The target is ribosomal protein S18-alanine N-acetyltransferase from Anaerolineae.

Target sequence: MTQPIPFKIIPLTIEDLPAAAAIETAAYATHPPQRDYQRELNSDLAHYLALRVLFTTLYDSPSDSSLAKLVGVAGFWLLADEIHVVTIAVEPHWKGLGLGEWLFIALLEAGQAAGGQIATLEVRPSNRSALSLYRKYGFEETGRRKAYYPDNEDALILTTPPLADPAYQAFLAAQKIELRQKLSKIEIDQFL

Starting minibinder: MKYNFKLTYNKNGKTLEGPIDPRQYVAYRLILRLRKTANKEENKILDKIEKKYEKAVKEKDYDKQLKMYDEVLKDLRKLIKKRRQ

Structure prediction before any mutation:
């Protein structure tokens, strides 16, 4: 029996793309990605998830999906058996509540269900909060790409252990339980 | 893509030059991984895959190049699935 939370993660739709791009621009601030969503979606490799908030002022309306607000986006490419994480972004007013972590677990689960065995990503060494999150989730440095970003910052290449490892799965399950309890306590109507 | 960059692995400090789409470097890394434990039959399959990869690297039409990398990655997935059986 899982406790209900006012957040929903579903596949990103084509209609969501302008809003998703705006969230990425706001979330990444000085280093927004140059992403061509239409080009990525023409490849069968790209998978994007939408994080939506279900405001309680809509509780009297059981058909609540049309009234849910997009507040986060995550995406990966499935490259053979590898989940290549391309973005995790939460709208800035919603940061600091564990939603990025919640969305990241959902990304890993979706990638594993699609046939991924490990996850990889590039990250700026200067992005300390992202590094902390990735290292918490067992990512380790497996490479470095010199002058990768437009401002010539290097990228660290980080990789998970095998996702199917029972210890790793137990870790993810424990994190989900803890996060769900935290998310169930959020007073979302104050963000109206 | 605007990036000019070099790829550095922790093995012997190898550097790859030029713009590299993630599909390109992941495919390269997968070929290397599979060759480490490949038997004779698998190496013949990997030889064919690597030839496709080399053609993709040289392709100048970006959209065509990405489709060629997708085909390489599809072939690599088939080989990975075969090993699991």
């Amino acid at each position: 029996m899982t406790q209900p939370i006012p957040f929903k993660i579903i596949p990103l739709t084509i209609e969501d793309l302008p809003a998703a791009a705006a969230i990425e621009t706001a979330a990444y601030a000085t280093h927004p990605p140059q992403r061509d969503y239409q080009r990525e979606l023409n490849s069968d490799l790209a998978h994007y998830l939408a994080l939506r908030v279900l405001f309680t002022t809509l509780y009297d309306s059981p058909s609540d999906s049309s009234l849910a607000k997009l507040v986060g986006v995550a995406g990966f490419w499935l490259l053979a058996d590898e989940i290549h994480v391309v973005t995790i972004a939460v709208e800035p007013h919603w940061k600091g509540l564990g939603l990025g972590e919640w969305l990241f677990i959902a990304l890993l689960e979706a990638g594993q269900a699609a046939g991924g065995q490990i996850a990889t990503l590039e990250v700026r060494p200067s992005n300390r909060s992202a590094l902390s999150l990735y290292r918490k989730y067992g990512f380790e440095e497996t490479g470095r790409r010199k002058a990768y970003y437009p401002d010539n910052e290097d990228a660290l290449i980080l990789t998970t252990p095998p996702l199917a490892d029972p210890a790793y799965q137990a870790f993810l399950a424990a994190q989900k339980i803890e996060l769900r309890q935290k998310l169930s306590k959020i007073e979302i109507d104050q963000f109206l | 893509m605007k990036y000019n960059f070099k790829l550095t692995y922790n093995k012997n400090g190898k550097t790859l030059e030029g713009p590299i789409d993630p599909r390109q470097y992941v495919a390269y890394r997968l070929i290397l991984r599979l060759r480490k434990t490949a038997n004779k039959e698998e190496n013949k399959i990997l030889d064919k895959i690597e030839k496709k990869y080399e053609k993709a690297v040289k392709e100048k039409d970006y959209d065509k190049q990405l489709k060629m990398y997708d085909e390489v990655l599809k072939d690599l997935r088939k080989l990975i699935k075969k090993r699991r059986q």

Every structure and binding effect described here is a computational prediction; none has been measured.

The first variant puts N10T and P22D into the starting design, our initial parent, and is predicted to weaken binding severely. Binder P22, in helix 1, rests against target W77 and H84, while the loop residue N10 has no steady partner. The variant cannot be placed on the target with confidence. Pressing a carboxylate against those rings is the likelier problem, though the replacements are not separated.

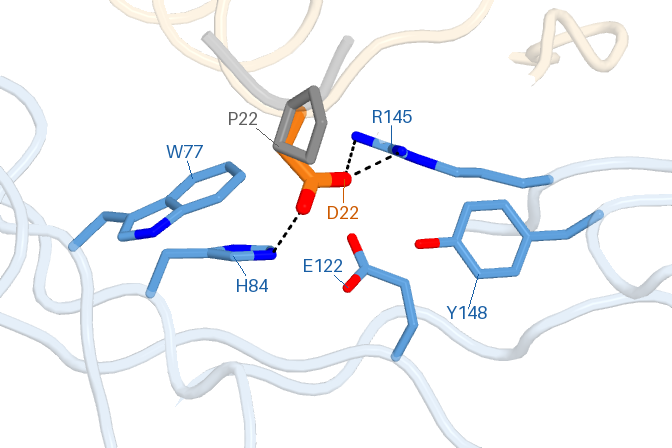
P22D near target W77, H84 and E122, with the old side chain gray, the new one orange and target residues blue. Here and below, any dashes link polar atoms that lie close in one sampled model; some don't hold up in repeat predictions, and the text doesn't count them.

Y3F with R29D is predicted to diminish binding. In the parent, loop residue Y3 lies against target Y149 and P150, and R29 in helix 1 forms a salt bridge with target E82. No reliable pose emerges for the variant. Phenylalanine preserves the ring, so I suspect the charge reversal, which would set one acid opposite another.

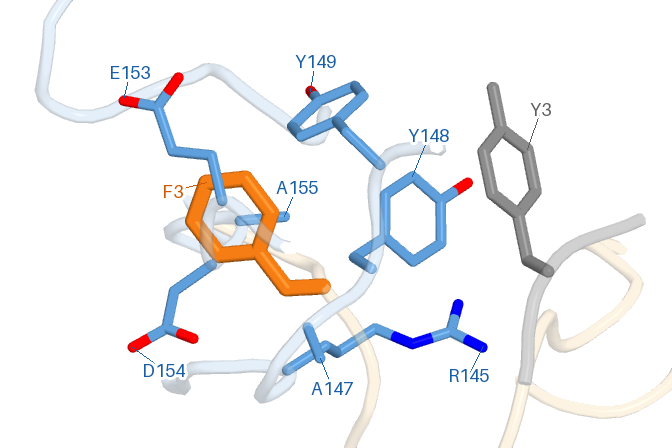
Y3F, superposed on the parent's pose, near target Y148 and Y149.

The variant carrying R23Q and L73W is expected to be a much weaker binder. Binder R23 normally leans on target W77, and L73, in helix 3, nestles against target L45 and L79. Glutamine may cover the tryptophan less well, and an indole may be too bulky for the leucine patch, but without a dependable model of the complex these remain guesses.

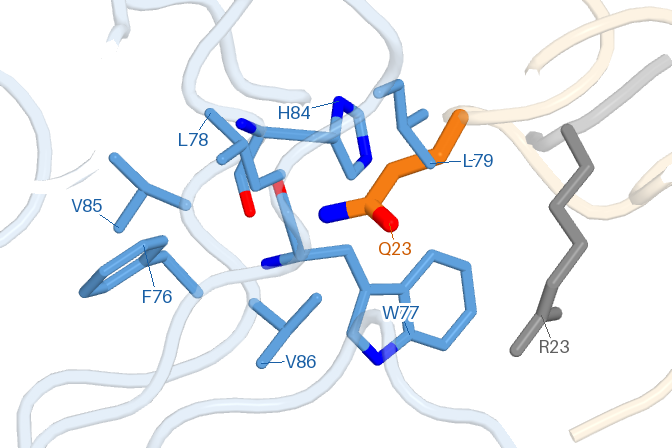
R23Q, overlaid on the parent's pose, beside target W77, L79 and H84.

Pairing Y3F with Y62D is predicted to be neutral, and the parent stays. The binder shifts, F3 holds neither target Y149 nor P150, and D62 in helix 3 gives up the tyrosine's packing against target R39 without forming a salt bridge. Both tyrosines seem dispensable, which adds to the suspicion that R29D is the harmful half of the earlier pair.

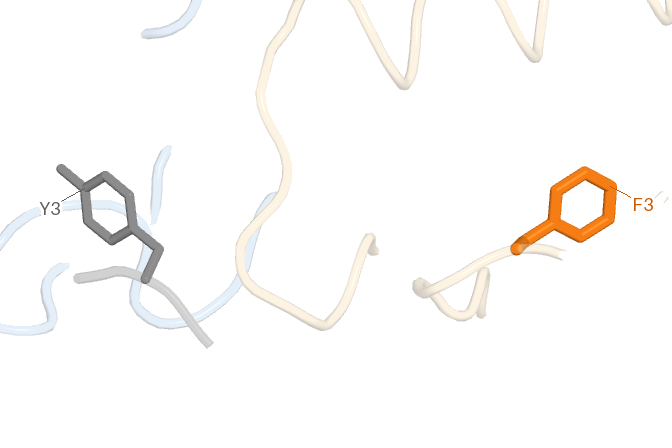
Y3F, with the parent superposed on the new pose and no target residue near enough to draw.

Together, L16V and Y62L are predicted to boost binding greatly, and this variant becomes the parent. L62 packs against target R39 as the tyrosine does, while position 16, in strand 2, has no stable contact before or after. The pose shifts, bringing binder L66 onto target R39, binder I20 onto target Y148, and binder R84 into a salt bridge with target D81. The smaller side chains may let the binder settle more snugly, though neither can be credited alone.

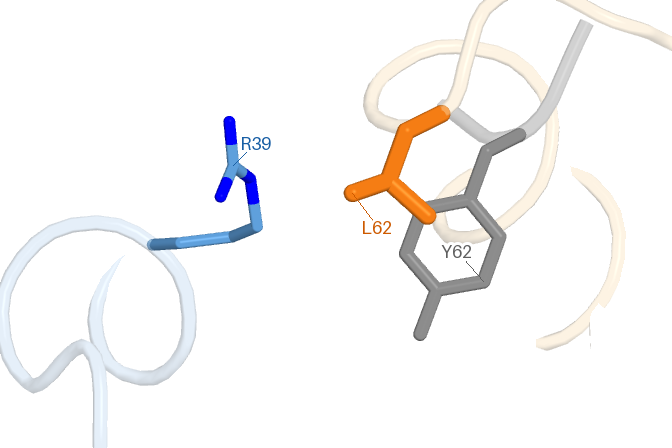
Y62L beside target R39.

D63E, in helix 3, is predicted to be deleterious. Either acid pairs with target R39, but the distant bridge from binder R84 to target D81 disappears. Perhaps accommodating the extra methylene nudges the helix enough to disturb its far end.

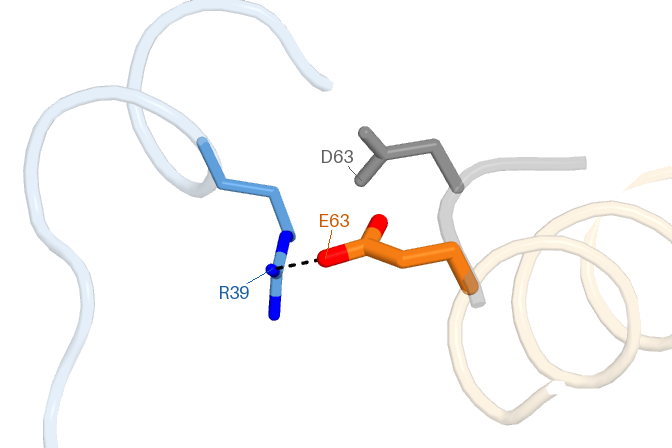
D63E beside target R39.

Combining R23F and Q24L in helix 1 is predicted to diminish binding sharply. R23 covers target W77 in the parent, Q24 has no consistent contact, and the variant finds no convincing pose. An aromatic ring might seem a natural partner for tryptophan, yet this variant and the one with R23Q both fare badly. That suggests arginine suits the site, although each carries a second replacement.

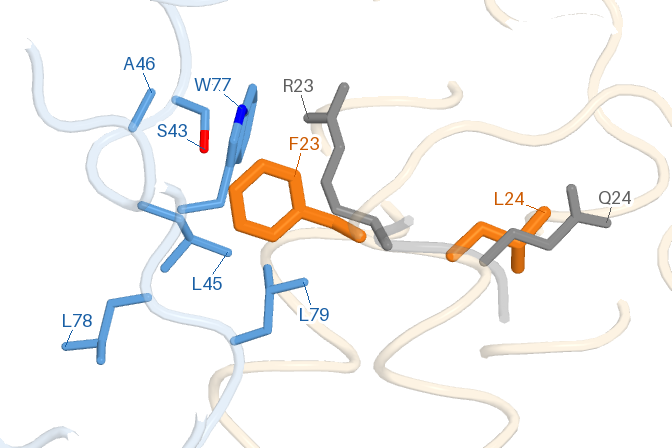
R23F and Q24L, laid onto the parent's pose, near target L45, W77 and L79.

K14Y is predicted to strengthen binding and is carried forward. The lysine in strand 2 has no lasting contact, whereas the tyrosine lies across target T142, G143 and I157, and its backbone hydrogen-bonds to those of T142 and R144. Binder V16 now pairs with the backbone of target R144 and K146, and binder T15 packs against K146, although binder I20 leaves target Y148. My reading is that the ring anchors strand 2 where it can zip onto the target's strand.

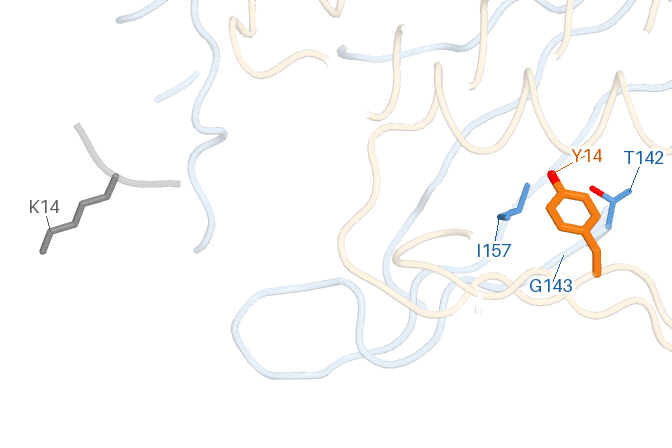
K14Y by target T142, G143 and I157, with the preceding parent superposed on the new pose.

With D63N and L76R, both in helix 3, the design is expected to be a far weaker binder. N63 still touches target R39 but cannot form the salt bridge, and position 76 only grazes target A80 either way. Binder D70 loses its hydrogen bond to target S43, and binder K74 its bridge to target D44. Binder R23 gains contact with target L79, and binder E71 moves away from the like-charged D44, apparently too little compensation. The lost charge at 63 is a plausible cause, but R76 may also unsettle the helix.

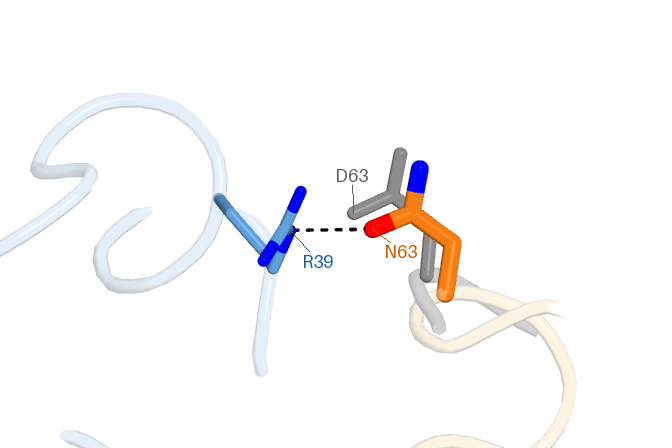
D63N beside target R39.

The replacements E17Y and R77S are predicted to be neutral and are not kept. Binder position 17 lies against target K146 as either glutamate or tyrosine. Serine at 77, in helix 3, still touches target A80 but lacks the arginine's hydrogen bond to the backbone of target A114, and binder E71 again draws away from target D44. Either that bond matters little or small effects cancel.

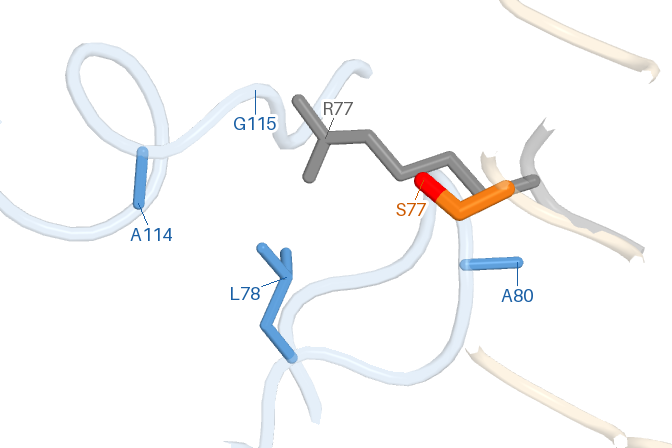
R77S near target L78, A80 and A114.

N12I plus Y25F is predicted to weaken binding. Binder loop residue 12 goes from brushing target E141 and T142 to packing against E141. In helix 1, Y25 hydrogen-bonds to target E122 and rests on R145 and I157, whereas F25 maintains none of these contacts. The hydroxyl probably holds the whole ring in position, though N12I could share the blame.

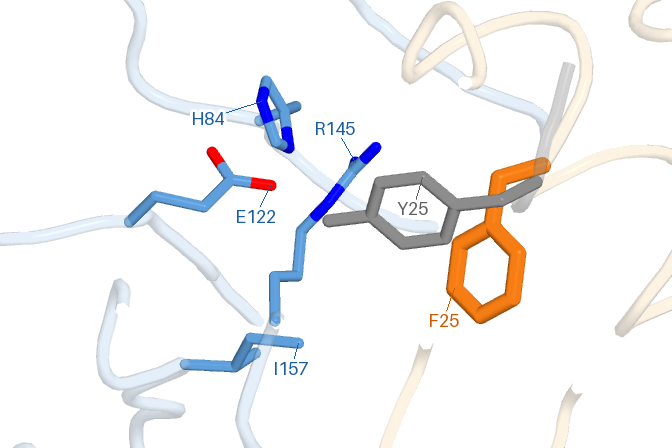
Y25F among target E122, R145 and I157.

A variant with I20V and L30K is expected to be a stronger binder, and it takes over as parent. Loop position 20 keeps its backbone hydrogen bond to target R145. In helix 1, L30 only skims target L79, A80 and E82, while K30 forms salt bridges with both D81 and E82. Elsewhere, binder R77 trades its bond to target A114 for packing against L78, and binder D70 approaches the like-charged target D44. Matching a cation to the acidic loop is the likeliest source of the gain, although it is not tested alone.

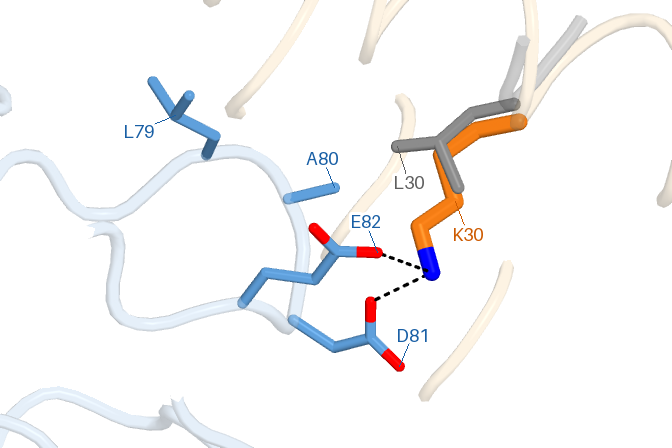
L30K beside target L79, A80, D81 and E82.

On its own, V16I is predicted to leave binding essentially unchanged, so valine stays. The backbone pairing with target R144 and K146 persists, and the larger side chain reaches target R145, while binder D70 loses a hydrogen bond to the backbone of target D44. Either β-branched residue seems able to support the strand.

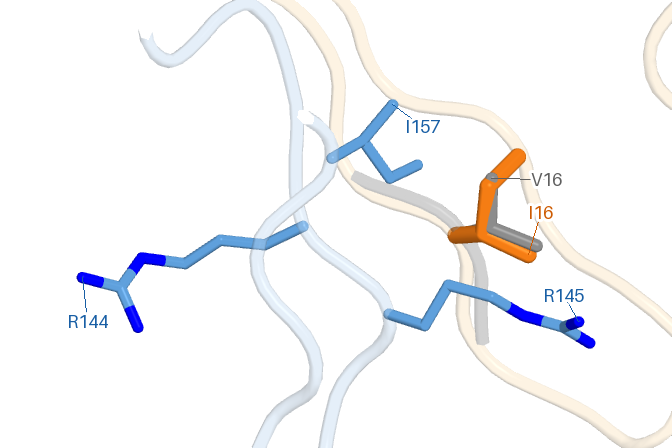
V16I near target R144, R145 and I157.

Introducing Y14E and R84S is predicted to be strongly deleterious. E14 retains the backbone bonds to target T142 and R144 but loses the ring's packing over T142, G143 and I157. At the end of helix 3, R84 hydrogen-bonds to and lies against target Q117 in the parent, and serine has no such contact. Both losses may count, and strand pairing alone appears unable to make up for them.

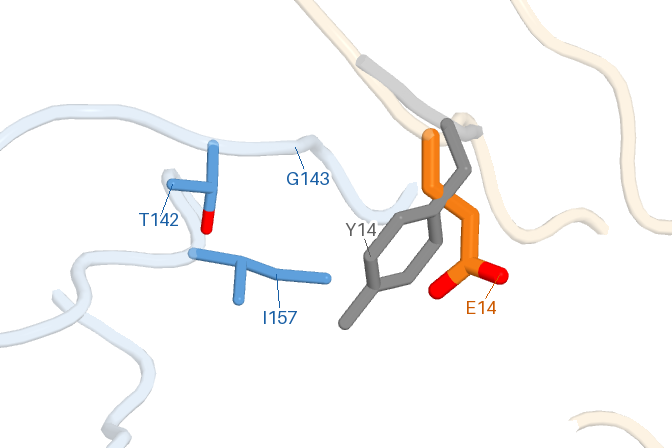
Y14E by target T142, G143 and I157.

Y25R with D70E is predicted to diminish binding. R25 makes a salt bridge with target E122, but gives up the tyrosine's packing and brings a positive charge close to target R145. E70 keeps the contacts with target S43 and L45, shedding both the backbone bond and the charge repulsion with D44, and binder R77 regains its bond to target A114. Taken with Y25F, this suggests position 25 needs both ring and hydroxyl, though neither replacement is isolated.

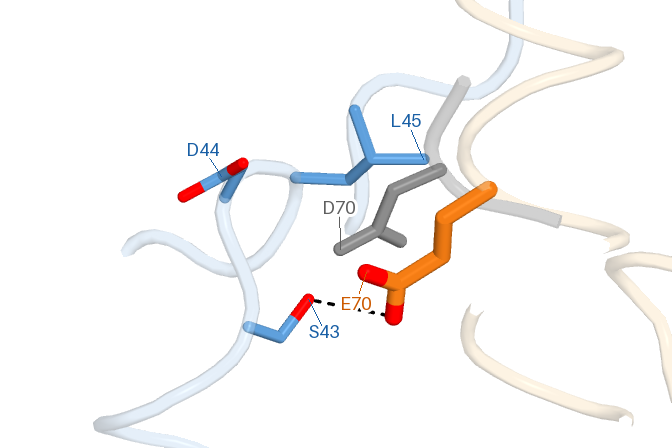
D70E near target S43, D44 and L45.

The best design overall carries K14Y, L16V, I20V, L30K and Y62L. Its interface is modelled with confidence, and it is expected to be a much stronger binder than the start.

Final sequence: MKYNFKLTYNKNGYTVEGPVDPRQYVAYRKILRLRKTANKEENKILDKIEKKYEKAVKEKDLDKQLKMYDEVLKDLRKLIKKRRQ

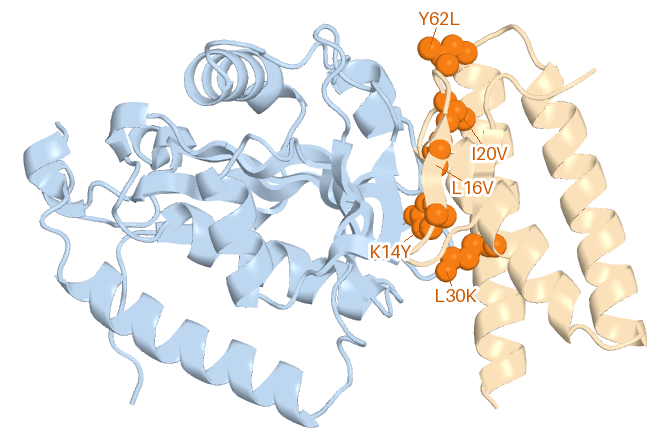
The final complex, with the target pale blue, the binder pale orange and side chains that differ from the start as orange spheres.

The predictions favor a binder that meets this target with a strand and two helices. The strand pairs with the backbone of target T142, R144 and K146, with valine or isoleucine at binder position 16 and tyrosine at 14, the only gain traced to a single replacement. In helix 1, they favor P22 and R23 against target W77, Y25 reaching target E122, V26 against target L79, and positive side chains at 29 and 30 facing the acidic pair D81 and E82.

In helix 3, the preferred arrangement surrounds target R39 with leucines at 62 and 66 and a short acid at 63. It also places binder D70 by target S43, K74 by target D44, and L73 on target L45 and L79, while binder positions 17 and 77 look more tolerant. Bearing in mind that most replacements come in pairs, the predictions argue against acids at binder positions 14, 22 and 29, replacing R23 or Y25, lengthening or neutralizing D63, and putting a bulky ring at 73.